An antibody Fv against ribosomal protein uL29

The starting design was an antibody Fv that sat along a helix, and the loop following it, of large ribosomal subunit protein uL29 from unclassified Candidatus Dependentiae. All structures and outcomes described here were computed, and none was checked by experiment.

Target sequence: MKEKKDLKKLDAVALKQEVDSLRKELFNLRLNKITGQVKDYTQFGKLKVQIARALTFITQQEQAKSQEFENKKS

Starting design: VH: QVQLVQSGAEVKKPGSSVKVSCKASGYTFSDFFMSWVRQAPGQGLEYLGIIDPEVLVPNYNEKFKGRVTITADKSTSTAYMELSSLRSEDTAVYYCARIPIGDDGTPDNREVWGQGTMVTVSS VL: DVVMTQSPLSLPVTLGQPASISCRSSQSLLDINGKSSLYWFQQRPGQSPRRLIYKASNRDSGVPDRFSGSGSGTDFTLKISRVEAEDVGVYYCMQFLTPQITFGQGTKLEIK

A model of the two together, with the target as the first chain:
């Protein structure tokens, strides 16, 4: 399992790339469970949490960008 | 009850594409991987690929990588398999099948197949 | 790729007699838990395949006890203790140790 990245430091493009990478990692863990090759199940929860955090930061950055655009128009 | 219902038979010309759907019901769609397997007339079973509908990540048989695209739509509980650049040797029945997770033999974790979709490629 | 080889490919059997189907893999199917990732499927004429055996020797729910699987590593056997008319069809072994799933060629069981 890959070491956690500091998601707060990533811009929206990098966050989307990180979500894609984390989803592939979760897919491989779930696939390995099917093939009988997983002994440590704690990694499933850790990946799900990290994906959820990354998606939240993407939403927050998109909301902040929308608010900045509206403020410039006023 | 767990059920997988596939789209109807298709007749295609060489060089075109086909997209087969597989609608799931009776279970939580994103909990189980979905596989695609085909069977040419009078021939054996051939794996095409799988998808994890939770994360929307597929894994393909290397023989078909580049021609096959497997996707899923959580809102409609439907998986899709698209095969491009069709040839006559792609004539087959295409099946979707739900993959059980782990070695749990309980009825809720059982393997389930769709009814099959005949795809005929002819000029 | 893991090559799965079945024998025989055609199996005519007298009703009520035993049947035995062999499956060999080109590499060991033992997983990290010591179980073999080997599965047996039945396909009756005109029907979708049905899983009979998972992890080499475990019957799925609803599979009659006249079906049994055995073997480990590279050599596996499906046995039917007393063949019934409903057992006509094609039987496949499948490996799922790797994500590149492969099937045996199939064994056509017929009543002679």
């Amino acid at each position: 399992m890959k070491e956690k990245k500091d998601l707060k430091k990533l811009d929206a493009v990098a966050l989307k790339q990180e979500v894609d990478s984390l989803r592939k990692e979760l897919f491989n863990l779930r696939l390995n469970k099917i093939t009988g090759q997983v002994k440590d199940y704690t990694q499933f929860g850790k990946l799900k949490v990290q994906i959820a955090r990354a998606l939240t930061f993407i939403t927050q950055q998109e909301q902040a960008k929308s608010q900045e655009f509206e403020n410039k128009k006023s | 009850q767990v059920q997988l219902v596939q789209s109807g038979a298709e007749v295609k010309k060489p060089g075109s594409s086909v997209k087969v759907s597989c609608k799931a019901s009776g279970y939580t769609f994103s909990d189980f991987f979905m596989s695609w397997v085909r069977q040419a007339p009078g021939q054996g079973l051939e794996y095409l690929g799988i998808i994890d509908p939770e994360v929307l990540v597929p894994n393909y048989n290397e023989k078909f990588k580049g021609r096959v695209t497997i996707t899923a739509d959580k809102s409609t509980s439907t998986a899709y398999m698209e095969l491009s650049s069709l040839r006559s040797e792609d004539t087959a029945v295409y099946y979707c099948a739900r993959i059980p997770i782990g070695d749990d033999g309980t009825p809720d974790n059982r393997e389930v197949w769709g009814q099959g979709t005949m795809v005929t490629v002819s000029s | 790729d893991v090559v799965m080889t079945q024998s025989p490919l055609s199996l005519p059997v007298t009703l009520g007699q035993p049947a035995s189907i062999s499956c060999r893999s080109s590499q060991s199917l033992l997983d990290i838990n010591g179980k073999s990732s080997l599965y047996w499927f039945q396909q009756r004429p005109g029907q979708s395949p049905r899983r009979l055996i998972y992890k080499a020797s475990n019957r799925d729910s609803g599979v009659p006890d006249r079906f049994s699987g055995s073997g480990s590593g590279t050599d596996f056997t499906l046995k039917i203790s007393r063949v019934e008319a409903e057992d006509v069809g094609v039987y496949y072994c499948m490996q799922f140790l790797t994500p590149q799933i492969t099937f045996g060629q199939g064994t056509k069981l017929e009543i002679k």

HC and LC mark the binder's heavy and light chains, numbered sequentially along each chain rather than by an antibody scheme. The HC held the helix, with Phe33 of CDR-H1 lying against target Phe27, Arg30, Leu31 and Ile34. Target Arg30 formed a salt bridge with HC Asp52 and a hydrogen bond with the backbone of HC Ser30, while HC Val55, Val57 and Asn59 gathered around target Phe27. Farther along, CDR-H3 and CDR-L3 met the end of the helix, and CDR-L1 reached the loop, where LC Asn33 hydrogen-bonded to the backbone of target Gly36. Each variant was built on the best design so far, the incumbent, and compared with it.

HC D52G removed the CDR-H2 aspartate that touched target Phe27 and paired with Arg30. This variant was predicted to engage the target far less strongly than the starting design did. It could not be placed on the target with confidence. Losing the countercharge to the arginine was the likely cause, although glycine may also have loosened the loop.

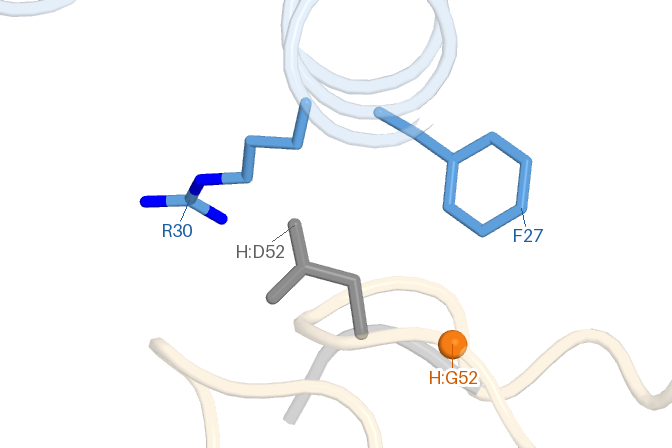
HC D52G beside target Phe27 and Arg30, with the old side chain in gray, the new residue in orange and target residues in blue. In every panel, a dashed line is a polar contact in that particular model; a bond that most other predictions lack is treated as absent in the text.

HC E54L replaced a nearby glutamate that rested against target Arg30 without forming a salt bridge. Predicted binding went up, and the variant became the incumbent. Leucine kept the contact with Arg30. An arginine has a hydrocarbon stem beneath its charged tip, and a nonpolar neighbour probably suited it better here than another acid did.

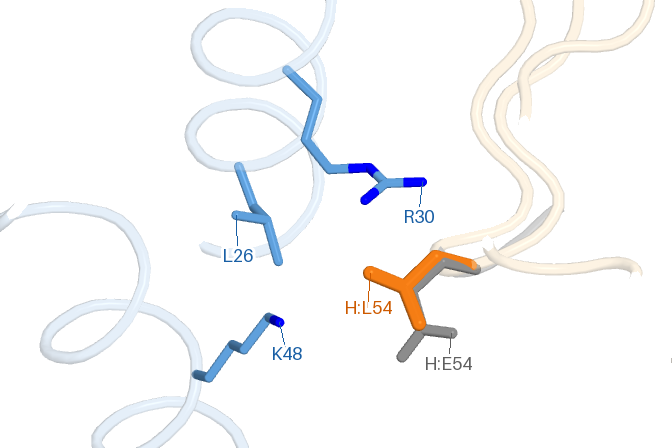
HC E54L with target Leu26, Arg30 and Lys48.

HC V55I and LC D31E each added a methylene group. The CDR-H2 valine had nestled against target Arg23, Leu26 and Phe27, and the CDR-L1 aspartate against target Gly36. The binder with both was a far weaker predicted hit than the incumbent, and no reliable complex emerged. Either site may have been short of room, but the two effects could not be separated.

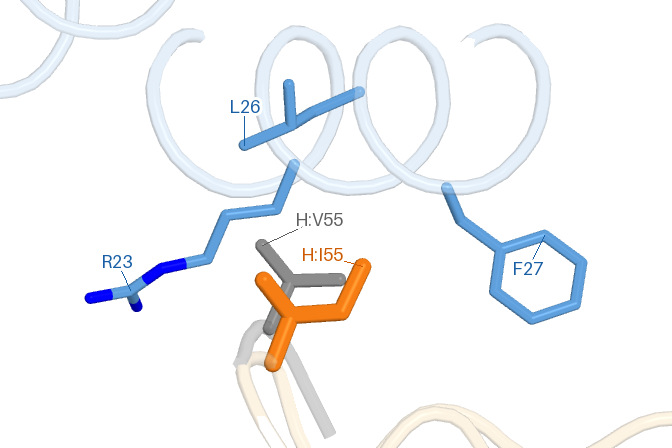
HC V55I with target Arg23, Leu26 and Phe27.

LC P99F put an aromatic ring in place of the CDR-L3 proline that touched target Leu31. Modelled binding was greatly diminished by it. With no trustworthy placement there were no new contacts to inspect, but phenylalanine was plausibly too bulky for this part of the loop.

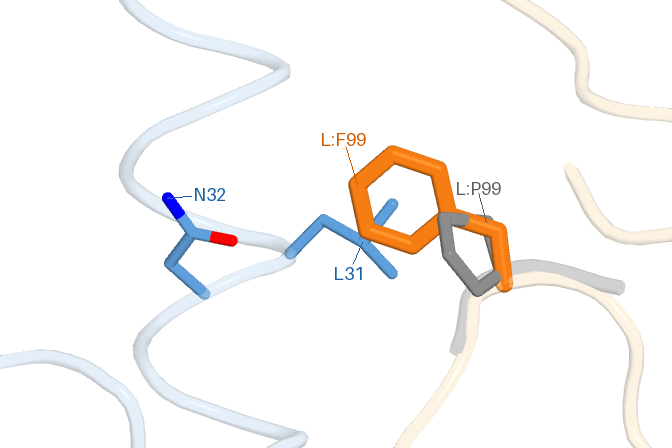
LC P99F with target Leu31 and Asn32.

HC L54A shortened the leucine lying against target Arg30. The calculation suggested poorer binding, so leucine stayed. Alanine only grazed the arginine. Taken with the glutamate comparison, this implied that the position benefited from a nonpolar side chain long enough to reach its partner.

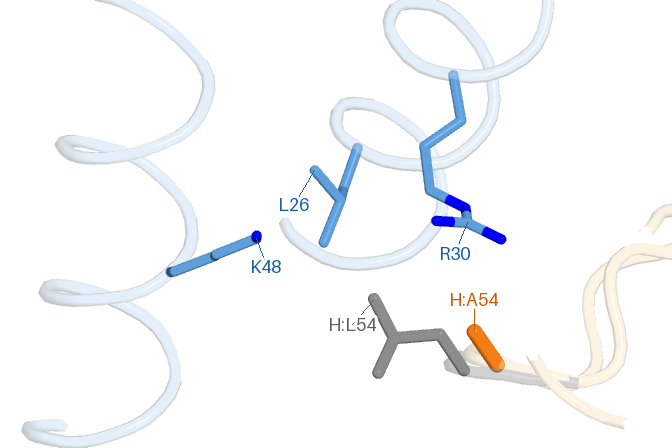
HC L54A with target Leu26, Arg30 and Lys48.

HC V57A came with LC F96M. The CDR-H2 valine had contacted target Arg23 and Phe27, and the CDR-L3 phenylalanine had spanned target Leu31, Ile34 and Thr35. Together the substitutions weakened predicted affinity. Alanine retained only Phe27, and methionine only Ile34. Nearby, target Leu26 passed from HC Val55 to HC Leu54, and HC Asn59 lost target Phe27. Thinner packing at either site, or both, could have accounted for the decline.

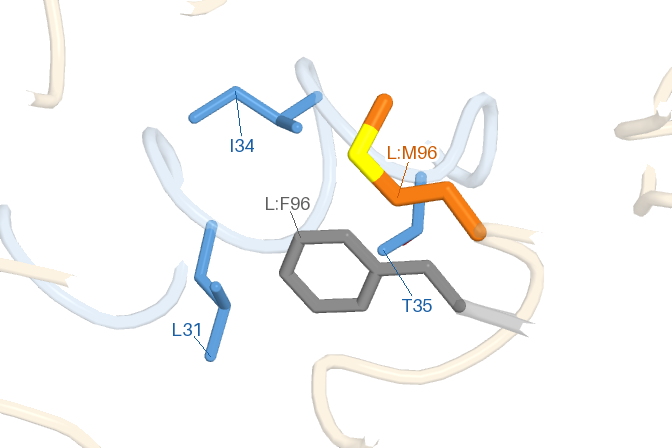
LC F96M with target Leu31, Ile34 and Thr35.

HC V55W enlarged the valine beside target Arg23, Leu26 and Phe27, while LC K55D reversed the charge of a CDR-L2 lysine that skimmed target Ile34, Thr35 and Gly36. The variant was predicted to engage the target much less strongly than the incumbent did, and its position was left uncertain. Both variants that enlarged HC Val55 had now fared badly, consistent with a tight space, though each carried a second substitution that could have been responsible.

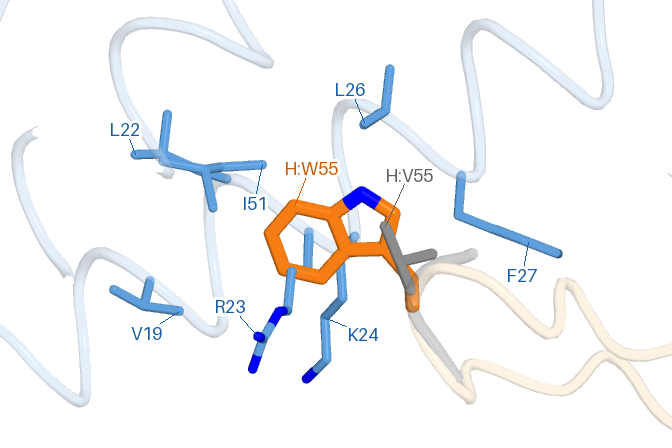
HC V55W laid onto the incumbent's pose, with target residues including Arg23, Leu26 and Phe27.

LC F96G stripped away the side chain covering target Leu31, Ile34 and Thr35. Computed binding fell sharply against the incumbent, and no convincing bound arrangement was found. Because this substitution came alone, it pointed directly to the value of the phenylalanine, probably as a nonpolar cover for the end of the helix and perhaps as support for its own loop.

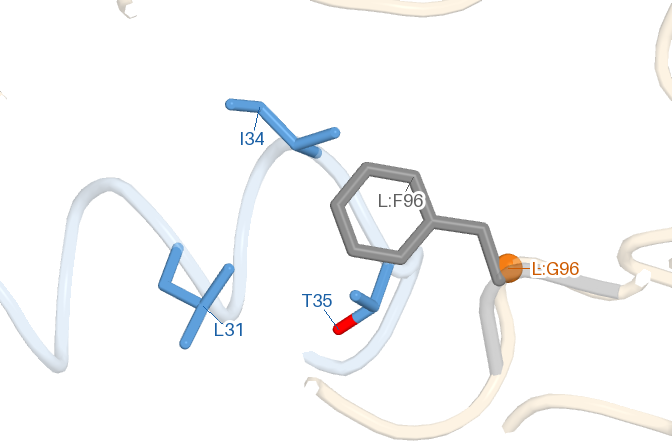
LC F96G laid onto the incumbent's pose, with target Leu31, Ile34 and Thr35.

HC I101T was paired with LC P99A. The CDR-H3 isoleucine had leaned on target Lys33 and Ile34, and the proline on target Leu31. This binder was a stronger predicted hit than the incumbent, and both substitutions were carried forward. Threonine merely brushed Ile34, while alanine kept the Leu31 contact, so the contacts did not explain the gain and neither change could be credited alone. LC position 99 did appear to accept a small side chain more readily than a large ring.

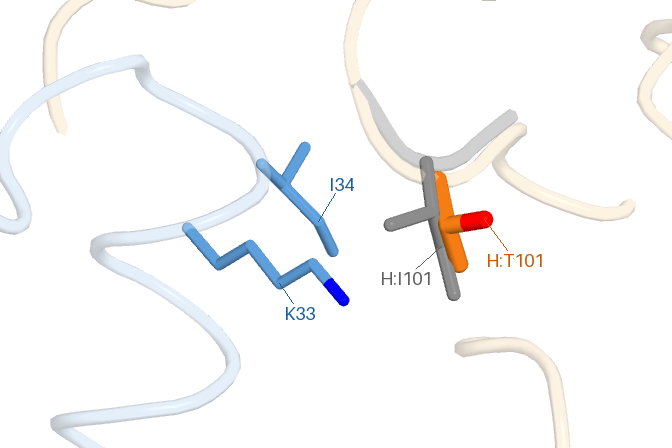
HC I101T with target Lys33 and Ile34.

LC F96L exchanged the ring over target Leu31, Ile34 and Thr35 for a smaller, branched side chain. Predicted binding was diminished relative to the new incumbent. Leucine, like methionine before it, reached only Ile34. Hydrophobicity alone therefore seemed insufficient, and the breadth of the ring was probably what bridged this patch.

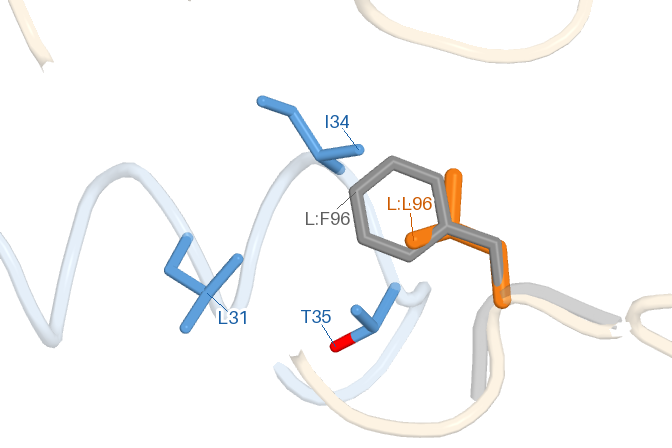
LC F96L with target Leu31, Ile34 and Thr35.

HC G102W placed a tryptophan where a CDR-H3 glycine had made only glancing contact with target Lys33 and Ile34. The calculation suggested essentially unchanged binding, and the incumbent was kept. Tryptophan settled against Lys33, and LC Ile32 gained a backbone hydrogen bond to target Gln37. These additions brought no evident benefit, perhaps because giving up a flexible glycine had a cost of its own.

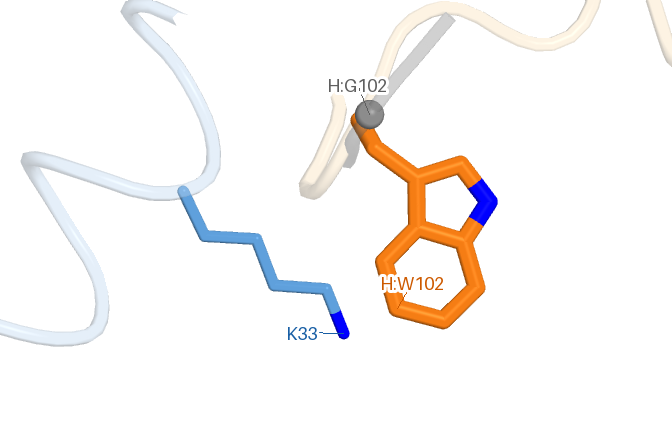
HC G102W with target Lys33.

HC F33V and HC I50P were made together. The phenylalanine had lain across target Phe27, Arg30, Leu31 and Ile34, whereas the CDR-H2 isoleucine scarcely reached Phe27 and Leu31. The pair severely weakened predicted affinity and left no dependable model of the complex. Valine probably could not fill the ring's place at the centre of the interface, and proline, which lacks a backbone NH, may have disturbed its strand. Either could have sufficed.

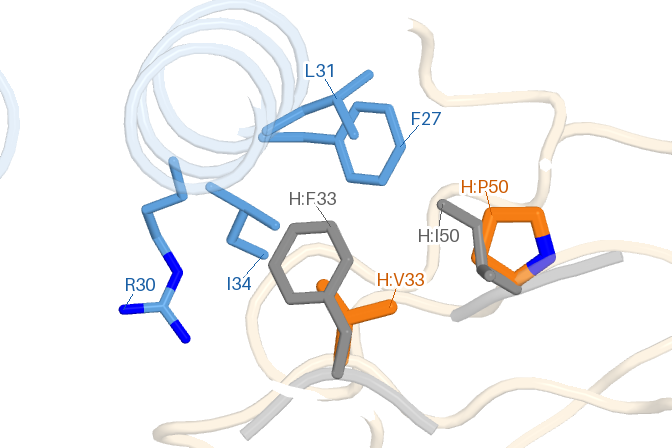
HC F33V and HC I50P laid onto the incumbent's pose, with target Phe27, Arg30, Leu31 and Ile34.

LC D31N turned the aspartate against target Gly36 into a neutral amide of nearly the same size. The variant was predicted to engage the target more strongly than the incumbent did, and replaced it. Asparagine hydrogen-bonded to the backbone of target Thr35 and touched Gly36 and Gln37. LC Lys55 also gained a hydrogen bond to the backbone of target Ile34, although LC Ala99 lost target Leu31. The end of a helix exposes carbonyl oxygens, and asparagine probably helped because it can donate a hydrogen bond to them, which charged aspartate and glutamate cannot.

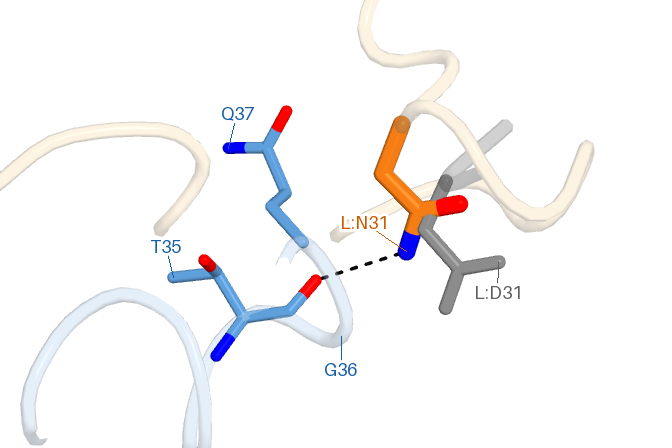
LC D31N with target Thr35, Gly36 and Gln37.

HC I50M altered an isoleucine that, in the new incumbent, rested on target Phe27. Predicted binding stayed about level, and the substitution was not retained. Methionine made only marginal contact with target Phe27 and Leu31, and the hydrogen bond from LC Lys55 to target Ile34 disappeared. The position seemed to tolerate another nonpolar residue of similar size, and that hydrogen bond was apparently not decisive.

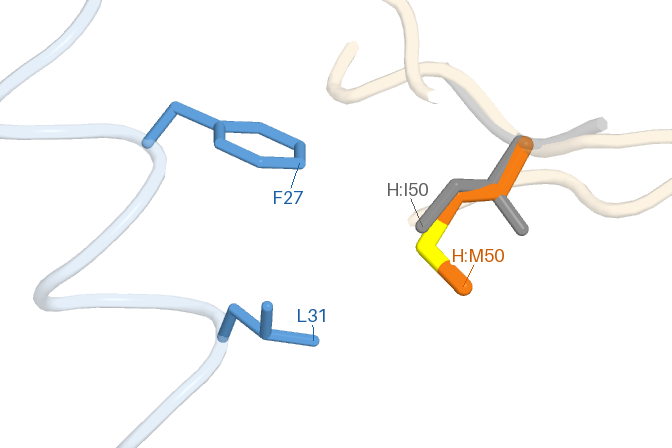
HC I50M with target Phe27 and Leu31.

HC F33Y and HC V57Y introduced tyrosines facing the helix. The phenylalanine had covered target Phe27, Arg30, Leu31 and Ile34, and the valine by now touched target Arg23, Lys24 and Phe27. The resulting binder was a far weaker predicted hit than the incumbent. Yet those contacts all persisted, HC Tyr33 added hydrogen bonds to the backbone of target Phe27 and Leu31, and LC Ile32 reached target Val38. The contacts thus offered no explanation. Burying a hydroxyl against an already hydrogen-bonded helix may have been costly, or HC position 57 may have been crowded.

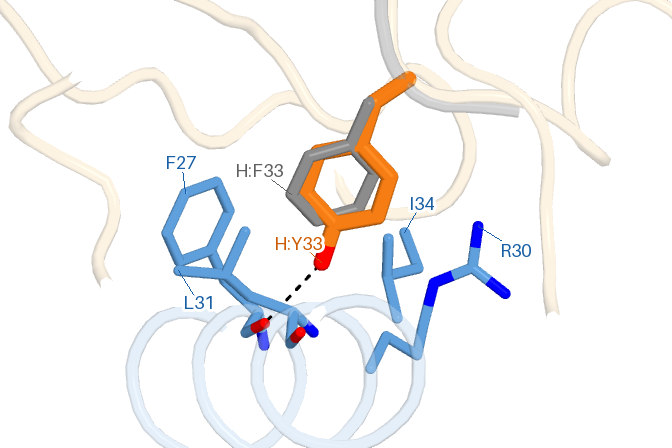
HC F33Y with target Phe27, Arg30, Leu31 and Ile34.

HC S30D was combined with LC K55Y. The serine had bonded through its backbone to target Arg30, and the lysine had bonded to the backbone of target Ile34. Modelled binding was diminished by the pair. Aspartate preserved the bond to Arg30, while tyrosine lost the lysine's bond and only lightly met target Ile34, Thr35 and Gly36. That loss may have contributed, but the same bond had vanished with HC I50M at little cost, so the tyrosine's bulk or the altered charges could also have mattered.

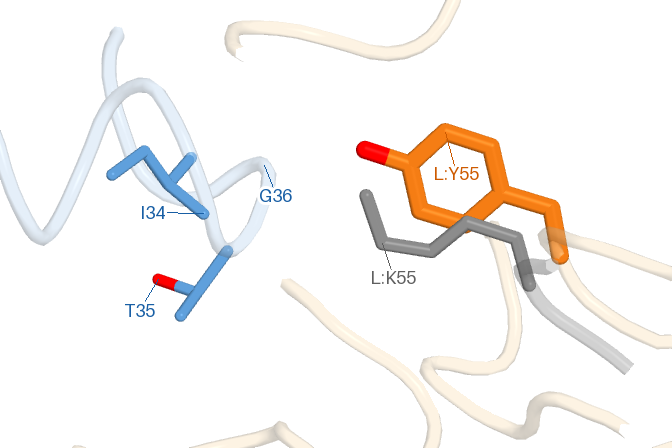
LC K55Y with target Ile34, Thr35 and Gly36.

The best design overall carried HC E54L, HC I101T, LC D31N and LC P99A. It was predicted to bind far better than the starting design, with moderate confidence in its modelled interface.

Final design: VH: QVQLVQSGAEVKKPGSSVKVSCKASGYTFSDFFMSWVRQAPGQGLEYLGIIDPLVLVPNYNEKFKGRVTITADKSTSTAYMELSSLRSEDTAVYYCARIPTGDDGTPDNREVWGQGTMVTVSS VL: DVVMTQSPLSLPVTLGQPASISCRSSQSLLNINGKSSLYWFQQRPGQSPRRLIYKASNRDSGVPDRFSGSGSGTDFTLKISRVEAEDVGVYYCMQFLTAQITFGQGTKLEIK

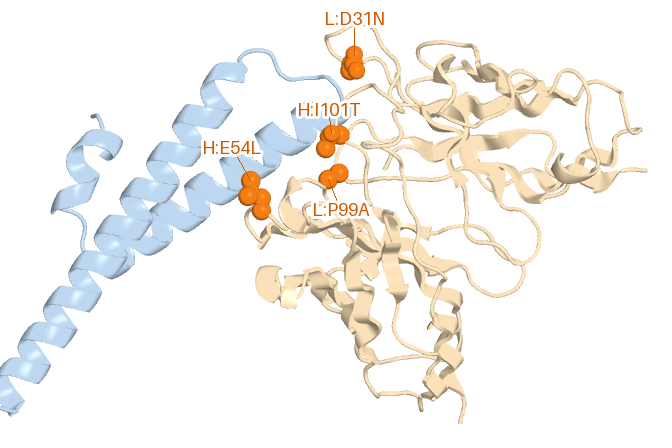
The whole final complex, with the target in pale blue, the binder in pale orange and side chains that differ from the start as orange spheres.

The predictions favored a binder that covered the nonpolar helix face of target Phe27, Leu31 and Ile34 with phenylalanines at HC 33 and LC 96, the evidence being most direct for LC 96. At target Arg30 they favored an aspartate at HC 52 to pair with the charge and a leucine at HC 54 to pack alongside. Where the helix gave way to the loop, they favored hydrogen-bond donors facing the target backbone, above all asparagine at LC 31, with LC Asn33 and Lys55 nearby. Compact valines at HC 55 and 57, threonine at HC 101 and alanine at LC 99 completed the preferred set, although those preferences rested on paired substitutions.

The clearest things to avoid were removing the acid at HC 52, shortening HC 54 to alanine, giving up the ring at LC 96 and putting one at LC 99. With less certainty, the predictions also disfavored larger residues at HC 55, proline at HC 50 and replacements at HC 33, HC 57 or LC 55. Extra contacts alone did not ensure better predicted binding, which seemed to depend more on matching each side chain's size and polarity to the patch it faced.